# Side-chain changes in a minibinder against an Asp23/Gls24 family protein

The target is an Asp23/Gls24 family envelope stress response protein.

Target sequence: MSSDAAPAPDAAEAIASATLAVAGVSALHAGVVGEVATYLPGRRVNGVRLRDDSCEVHIVLEWGSPVVATADDVRTAIEPLVDVPVHVTVEDVAGPGDTL

Starting binder sequence: MSEKERDLLAFLERILKKIEKKVSAKDYRKIRKQLRKIFKKLKTEQVEEILLKVLEALKKGPSPEEIKELFENVYEEAMKLEAANAAEKAKNQ

Predicted structure:
């Protein structure tokens, strides 16, 4: 409530939004056991974990998207939002559809 | 290690995690060794393509035996690419 509360809750949502806006990103991914998440009052931001010394973002790629170029684009989009190194992990690739 | 290599290594590790409980410990150790050799020996673009093809195949729900065969085939293909890369380098000298 008071004033200039830490930006972490808003930062995690901004990071998630910026990540999802990157071409080639299908979704955020919370990791195998949900270990990559930021918890806010009444909700959870999957795929974003802010630490004192790093920002972790885990994603699912769209089918056909290049791993390295997309991870780099995500990192570039997030870097202005944080003051720590950004680590991007590709967890999975979305399938082209149910028939495959 | 470059940022590109770090991104690919992270992706490689996630693929390994997907299969760790789906094959025997012996097969897992062999696959891990093979993938790390591929990562070390091939060009970044070649590694990326291989890893994406592996993930595509894994999403089809292969049996443990099919996973073993998948990685044997992938490793054979990767070593052919390594040899081709070496031959091209020698030719351009």
């Amino acid at each position: 409530m008071s004033s200039d509360a830490a930006p972490a809750p808003d930062a995690a949502e901004a990071i998630a939004s910026a990540t999802l806006a990157v071409a080639g990103v299908s979704a955020l991914h919370a990791g195998v056991v949900g270990e990559v998440a930021t918890y806010l009052p009444g909700r959870r931001v999957n795929g974003v974990r802010l630490r004192d010394d790093s920002c972790e973002v885990h994603i699912v790629l769209e089918w056909g998207s290049p791993v390295v170029a997309t991870a780099d684009d995500v990192r570039t989009a997030i870097e202005p939002l944080v003051d720590v190194p950004v680590h991007v992990t590709v967890e999975d690739v979305a399938g082209p559809g149910d028939t495959l | 290690m470059s940022e590109k290599e770090r991104d690919l290594l992270a992706f490689l590790e996630r693929i390994l995690k997907k299969i760790e409980k789906k094959v025997s410990a012996k097969d897992y150790r062999k696959i891990r060794k093979q993938l790390r050799k591929i990562f070390k020996k091939l060009k970044t673009e070649q590694v990326e393509e291989i890893l994406l093809k592996v993930l595509e195949a894994l999403k089809k729900g292969p049996s443990p035996e099919e996973i073993k065969e998948l990685f044997e085939n992938v490793y054979e293909e990767a070593m052919k690419l390594e040899a081709a890369n070496a031959a091209e380098k020698a030719k351009n000298q």

All structures and binding effects here are computed predictions, and experiments might show something different.

## 1. Variant D7E

The starting design is the first template, against which a change is judged. D7E lengthens Asp7, in the binder's first helix, which forms a salt bridge with Arg75 on a target helix. The change is predicted to destabilize binding and is not kept. The variant has no reliable placement on the target. Since the charge is preserved, the reach of the side chain probably matters.

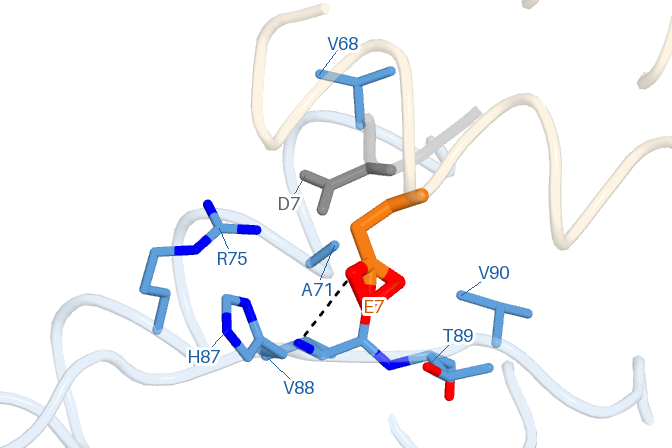
D7E near target Ala71 and Arg75, with the old side chain in gray, the new one in orange and target residues in blue. Each close-up shows one of several predicted models, with close polar atoms joined by dashes; a bond that most other predictions lack is treated as absent in the text.

## 2. Variant L8Q

L8Q puts an amide in place of binder Leu8, which rests against target Val68. In this variant the predicted hold on the target is weaker, so leucine stays. The bound arrangement is uncertain, but a polar group is plausibly a poor partner for valine's methyl groups.

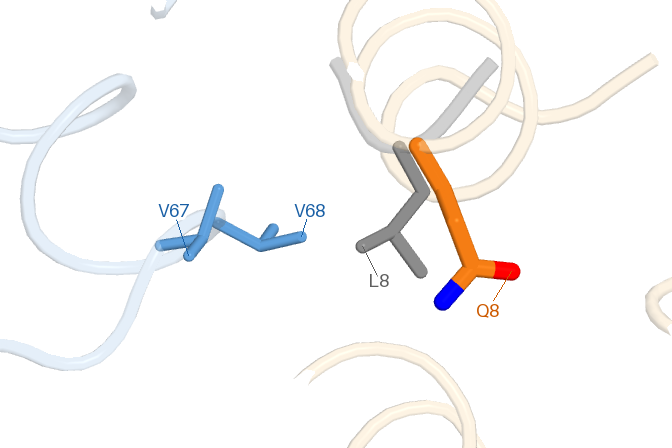
L8Q beside target Val67 and Val68.

## 3. Variant E56R

E56R reverses the charge of Glu56, in the binder's third helix, which lies against Trp63 in a target loop. In a word, the prediction is better, and this variant becomes the template. Arg56 contacts the same tryptophan. Its long, positively charged side chain may suit the electron-rich indole ring better than a carboxylate does.

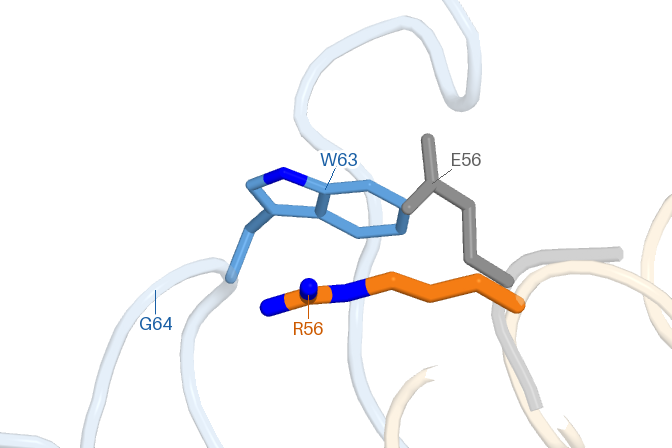
E56R beside target Trp63 and Gly64.

## 4. Variant E48Q

E48Q neutralizes Glu48, in the binder's third helix, which touches target Pro66 and Val67 and hydrogen bonds to the Val67 backbone. The resulting binder falls far short of the template in predicted binding and is set aside. No dependable complex emerges. Glutamine is nearly the same size as glutamate, which suggests that the target backbone here prefers a charged hydrogen bond acceptor.

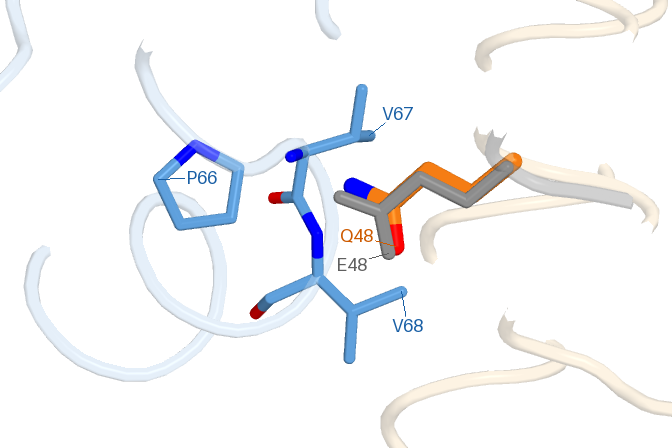
E48Q overlaid on the template's pose, with target Pro66, Val67 and Val68.

## 5. Variant E48V

E48V replaces the same binder glutamate, the partner of target Pro66 and Val67, with a short hydrophobic residue. The computed effect on binding is strongly destabilizing, and Glu48 remains. The new contacts cannot be assigned, although valine's side chain has no means of making the backbone hydrogen bond, a likely source of the loss.

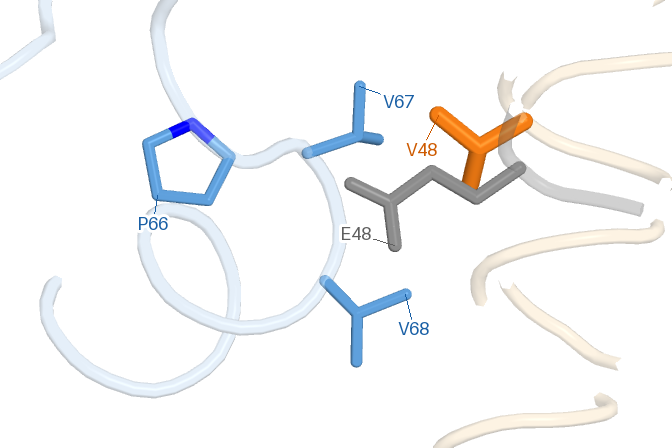
E48V beside target Pro66, Val67 and Val68.

## 6. Variant F11L

F11L reduces the size of Phe11, in the binder's first helix, which sits against target Val67 and Val90. Here the modelled hold is much stronger, and the change joins E56R in the template.

Leu11 keeps both valine contacts. Binder Glu48 gains a hydrogen bond to the backbone of target Val68 and binder Lys59 now touches target Ala94, while binder Asp7 loses a contact with target Ala71. Leucine may fit more easily where the target's helix meets its strand, letting the third helix of the binder settle into place.

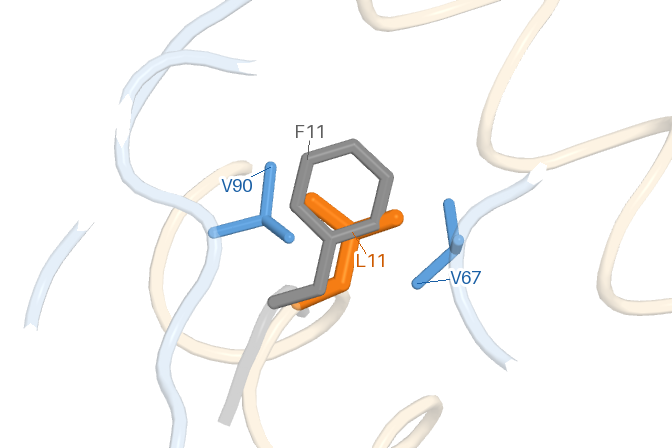
F11L beside target Val67 and Val90.

## 7. Variant E48Y

E48Y introduces an aromatic ring at binder Glu48, which now touches target Val67 and Val68 and hydrogen bonds to the backbone of each. Put briefly, predicted binding is much worse, and the template stands. The variant finds no well-defined position. Tyrosine lacks the negative charge and is probably too bulky to reproduce these bonds.

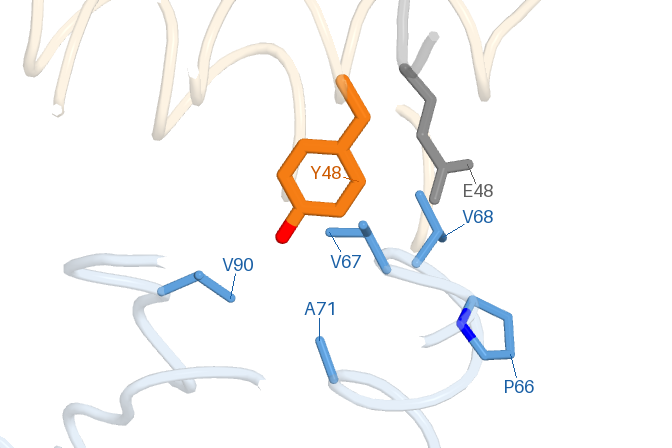
E48Y with target Pro66, Val67, Val68, Ala71 and Val90.

## 8. Variant R14V

R14V shortens Arg14, in the binder's first helix, which lies against target Glu91 and forms a salt bridge with it. This binder is predicted to outperform the template and takes its place. Val14 still touches Glu91, without the salt bridge. The contacts alone do not explain the gain; perhaps an exposed ion pair is worth little, and a compact side chain gives up less freedom on binding.

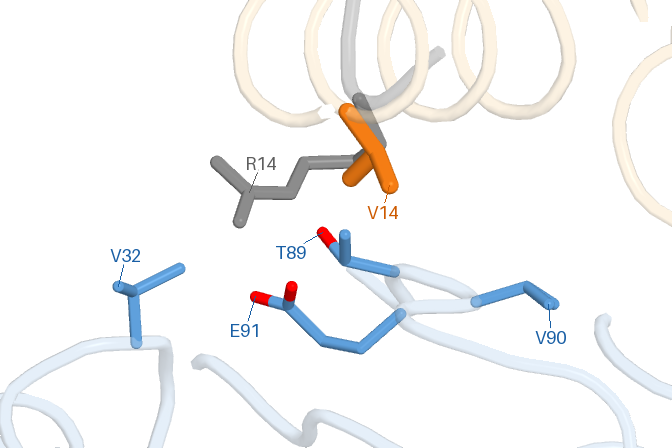
R14V with target Val32, Thr89, Val90 and Glu91.

## 9. Variant K4Y

K4Y exchanges Lys4, which leans on target Val68 from the start of the binder's first helix, for tyrosine. The change is computed to destabilize binding and is dropped. Tyr4 touches the same valine, so the contacts offer no clear reason.

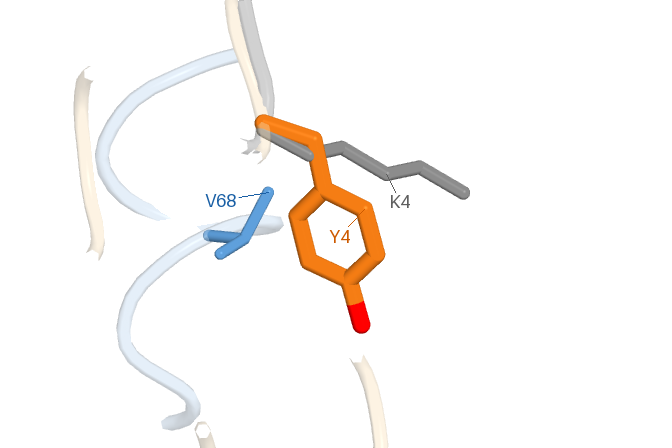
K4Y beside target Val68.

## 10. Variant E48Y with Val14 present

E48Y is now applied to the template carrying R14V, where binder Glu48 still bonds to the backbone of target Val67 and Val68. The predicted hold is again much weaker, and glutamate is retained. As before, no trustworthy complex results, consistent with a need for the carboxylate in either background.

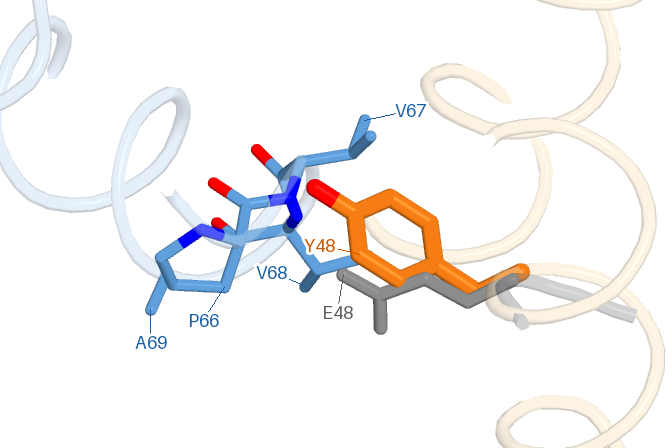
E48Y overlaid on the template's pose, with target Pro66 through Ala69.

## 11. Variant V14Y

V14Y enlarges binder Val14, which contacts target Glu91. In short, the prediction is far worse, so valine stays. The binding geometry is unresolved. Because the long but flexible arginine is accommodated here in earlier templates, the difficulty may be the rigid breadth of the ring.

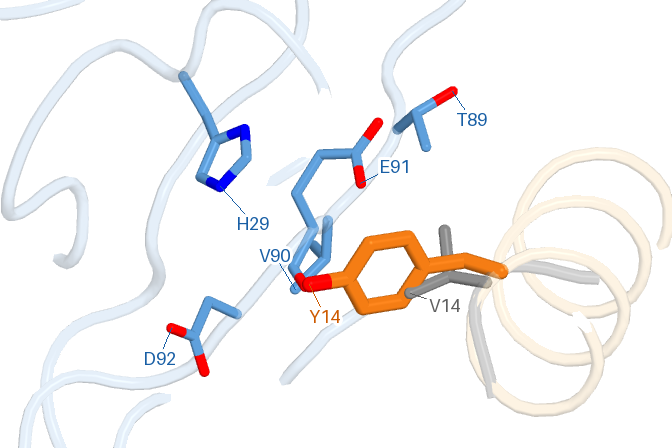
V14Y overlaid on the template's pose, with target His29 and Thr89 through Asp92.

## 12. Variant L8V

L8V shortens binder Leu8, the neighbour of target Val68, while keeping it hydrophobic. This binder is predicted to underperform the template by a wide margin and is not carried forward.

Val8 only grazes target Val67 and Val68, and the binder shifts. Its Lys18 loses a hydrogen bond to the backbone of target Glu91, and its Leu52 and Leu55 lose contact with target Val67 and Asp92, respectively. Leucine's reach appears to help seat both binding helices.

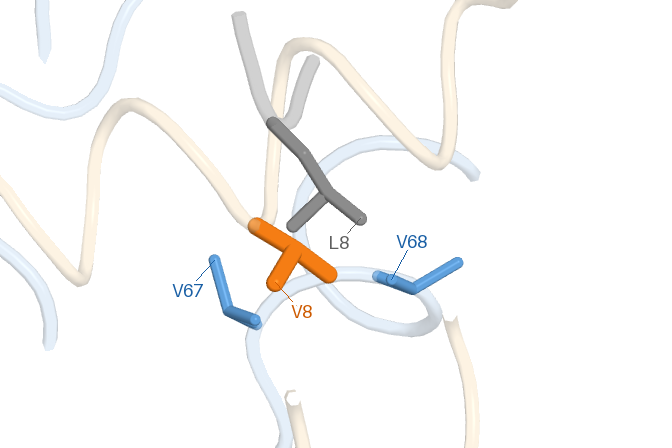
L8V beside target Val67 and Val68.

## 13. Variant E48D

E48D removes one methylene from binder Glu48, which touches and hydrogen bonds to target Val67 and Val68. The predicted effect is roughly neutral, and the template keeps glutamate.

Asp48 preserves both backbone bonds, although it rests against Val67 alone. Binder Asp7 and Leu8 gain contacts with target Ala71 and Val67, respectively, while binder Lys18 loses its salt bridge to target Asp92. Set beside glutamine, valine and tyrosine, this suggests that the carboxylate matters more than length. Such a preference is reasonable at the start of a target helix, where backbone NH groups lack helical partners.

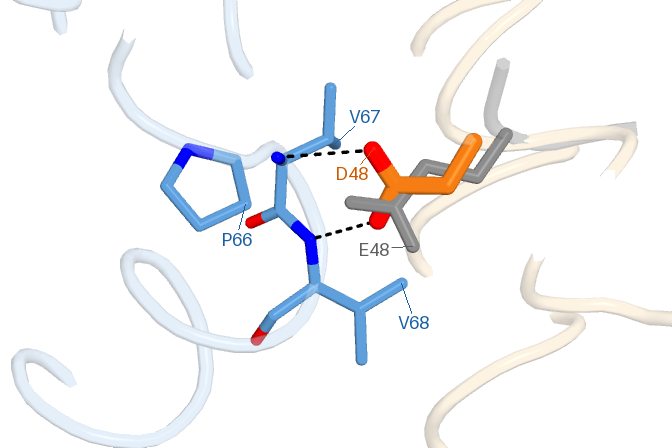
E48D beside target Pro66, Val67 and Val68.

## 14. Variant K53L

K53L places leucine at Lys53, a residue of the binder's third helix with no persistent target contact. The modelled hold is essentially unchanged, and the template is left as it is. Leu53 does not engage the target either, which probably accounts for the indifference.

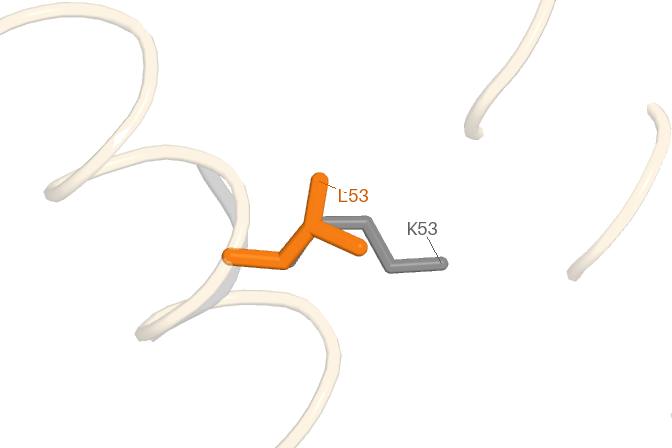
K53L, with no target residue near enough to be drawn.

## 15. Variant K18E

K18E reverses the charge of Lys18, in the binder's first helix, which bonds to the backbone of target Glu91 and pairs with target Asp92. The prediction can be summed up as much worse, and lysine is kept. The variant cannot be placed with confidence. Glutamate cannot donate the hydrogen bond and would presumably be repelled by these two acidic residues.

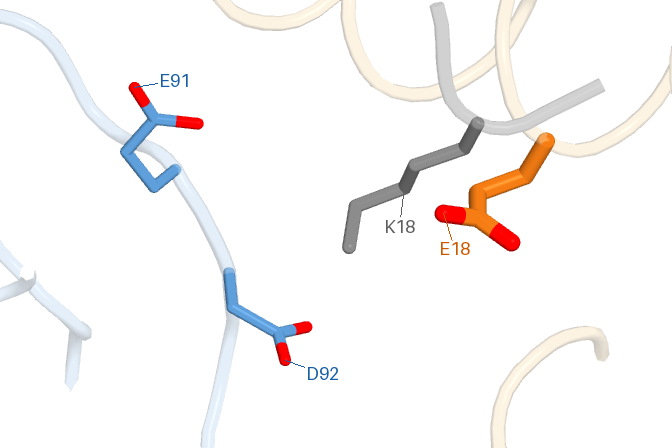
K18E beside target Glu91 and Asp92.

## 16. Variant D7R

D7R puts a positive charge at binder Asp7, the salt bridge partner of target Arg75. This binder trails far behind the template in computed binding and is discarded. No credible bound arrangement is obtained. Two facing arginines would likely repel, and together with D7E the result points to a need for a short acid.

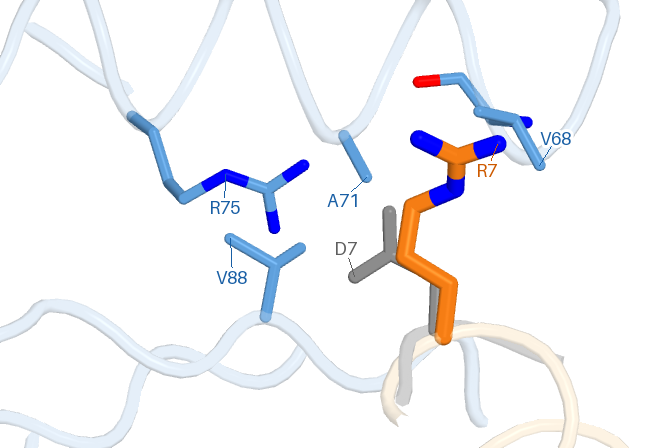
D7R overlaid on the template's pose, with target Val68, Ala71, Arg75 and Val88.

## 17. Variant L8Y

L8Y substitutes a large aromatic residue for binder Leu8, next to target Val68. The change is predicted to destabilize binding severely and is not adopted. The binder takes a different pose, in which Tyr8 makes no lasting target contact. With glutamine and valine also disfavored, the site seems to select for both hydrophobicity and leucine's size.

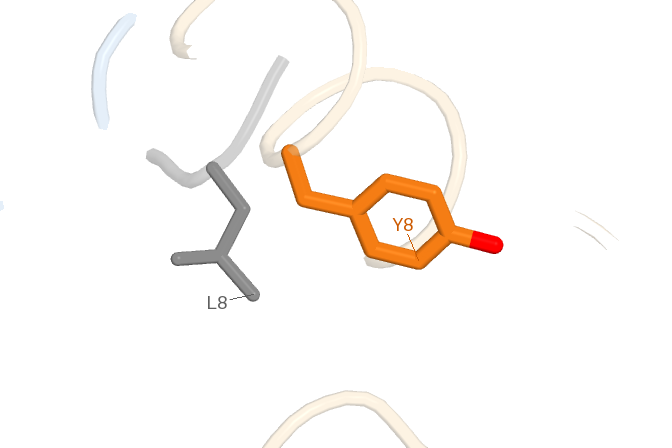
L8Y with the template overlaid on the variant's pose and no target residue near enough to be drawn.

## 18. Variant V14N

V14N replaces binder Val14, which lies against target Glu91, with a small polar residue. The expected hold on the target is much weaker, so Val14 remains. Asn14 nevertheless keeps that contact and adds hydrogen bonds to the backbone of target Val90 and Glu91. These contacts do not account for the loss, though the new bonds may fail to repay the cost of stripping water from the amide.

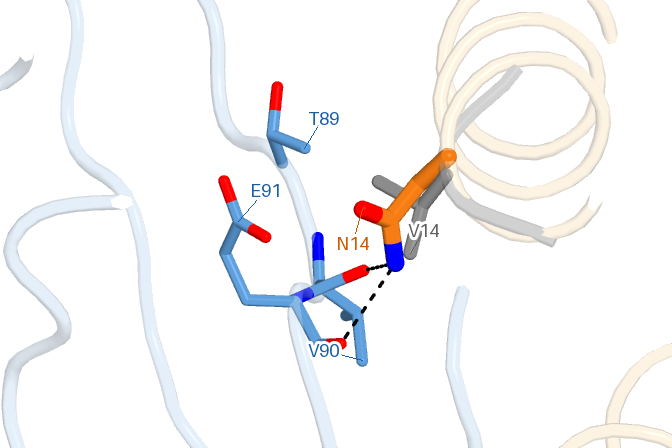
V14N beside target Thr89, Val90 and Glu91.

## 19. Variant R56Q

R56Q gives binder Arg56, which rests on target Trp63, a shorter and neutral side chain. Predicted binding is, simply put, far worse, and arginine stays.

Gln56 scarcely reaches the tryptophan, and the binder moves. Its Val14 trades target Glu91 for Asp92 and Val93, its Lys18 loses the backbone bond to target Glu91 and meets Trp63, and its Leu52 leaves target Val67. As glutamate also ranks below arginine, length and positive charge against the indole may both help to hold the pose.

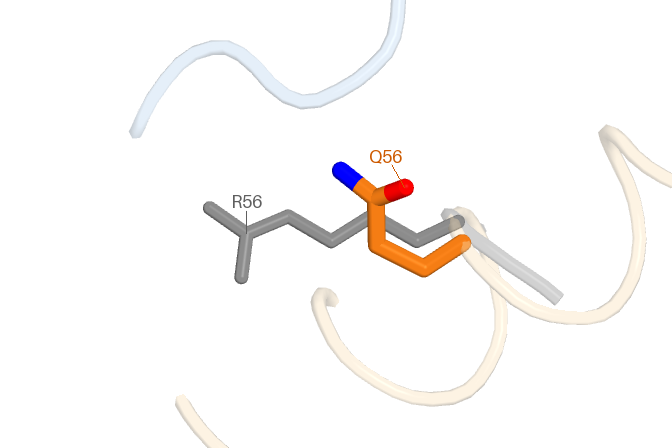
R56Q with the template overlaid on the variant's pose and no target residue near enough to be drawn.

## The preferences of the target

The best design of the series carries F11L+R14V+E56R. It is predicted to bind far better than the starting design, and its interface is modelled with confidence.

Final binder sequence: MSEKERDLLALLEVILKKIEKKVSAKDYRKIRKQLRKIFKKLKTEQVEEILLKVLRALKKGPSPEEIKELFENVYEEAMKLEAANAAEKAKNQ

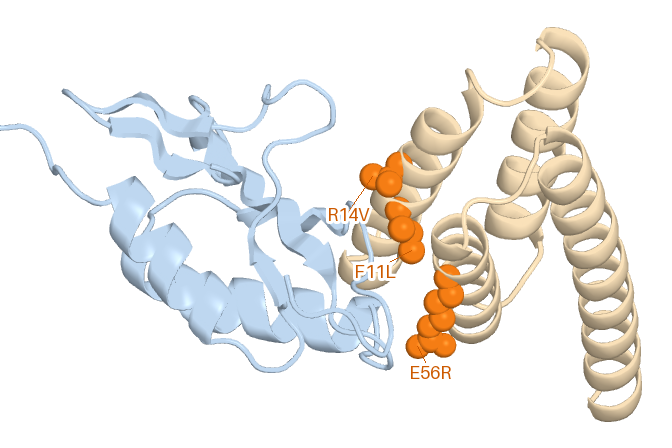
The whole final complex, with the target in pale blue, the binder in pale orange and the side chains of F11L+R14V+E56R as orange spheres.

The predictions favor a binder whose first and third helices cover target Val67, Val68 and Val90 with aliphatic side chains of the appropriate size. Leucine is preferred at binder positions 8 and 11, and compact valine at 14, against target Glu91. Binder Leu52 and Leu55 extend the packing but are untested.

Around this core, the predictions favor closely specified charges on the binder: aspartate at 7 for target Arg75, either acid at 48 for the backbone of target Val67 and Val68, lysine at 18 for target Glu91 and Asp92, and arginine at 56 for target Trp63. Binder Glu3 and Lys59, also untested, form further salt bridges with target Arg75 and Asp92, respectively, while position 53 accepts lysine or leucine.

The same predictions argue against aromatic rings at binder positions 4, 8, 11, 14 and 48, neutral amides at 8, 14, 48 and 56, a shorter side chain at 8, a longer one at 7, and any loss or reversal of the preferred charges at 7, 18, 48 and 56.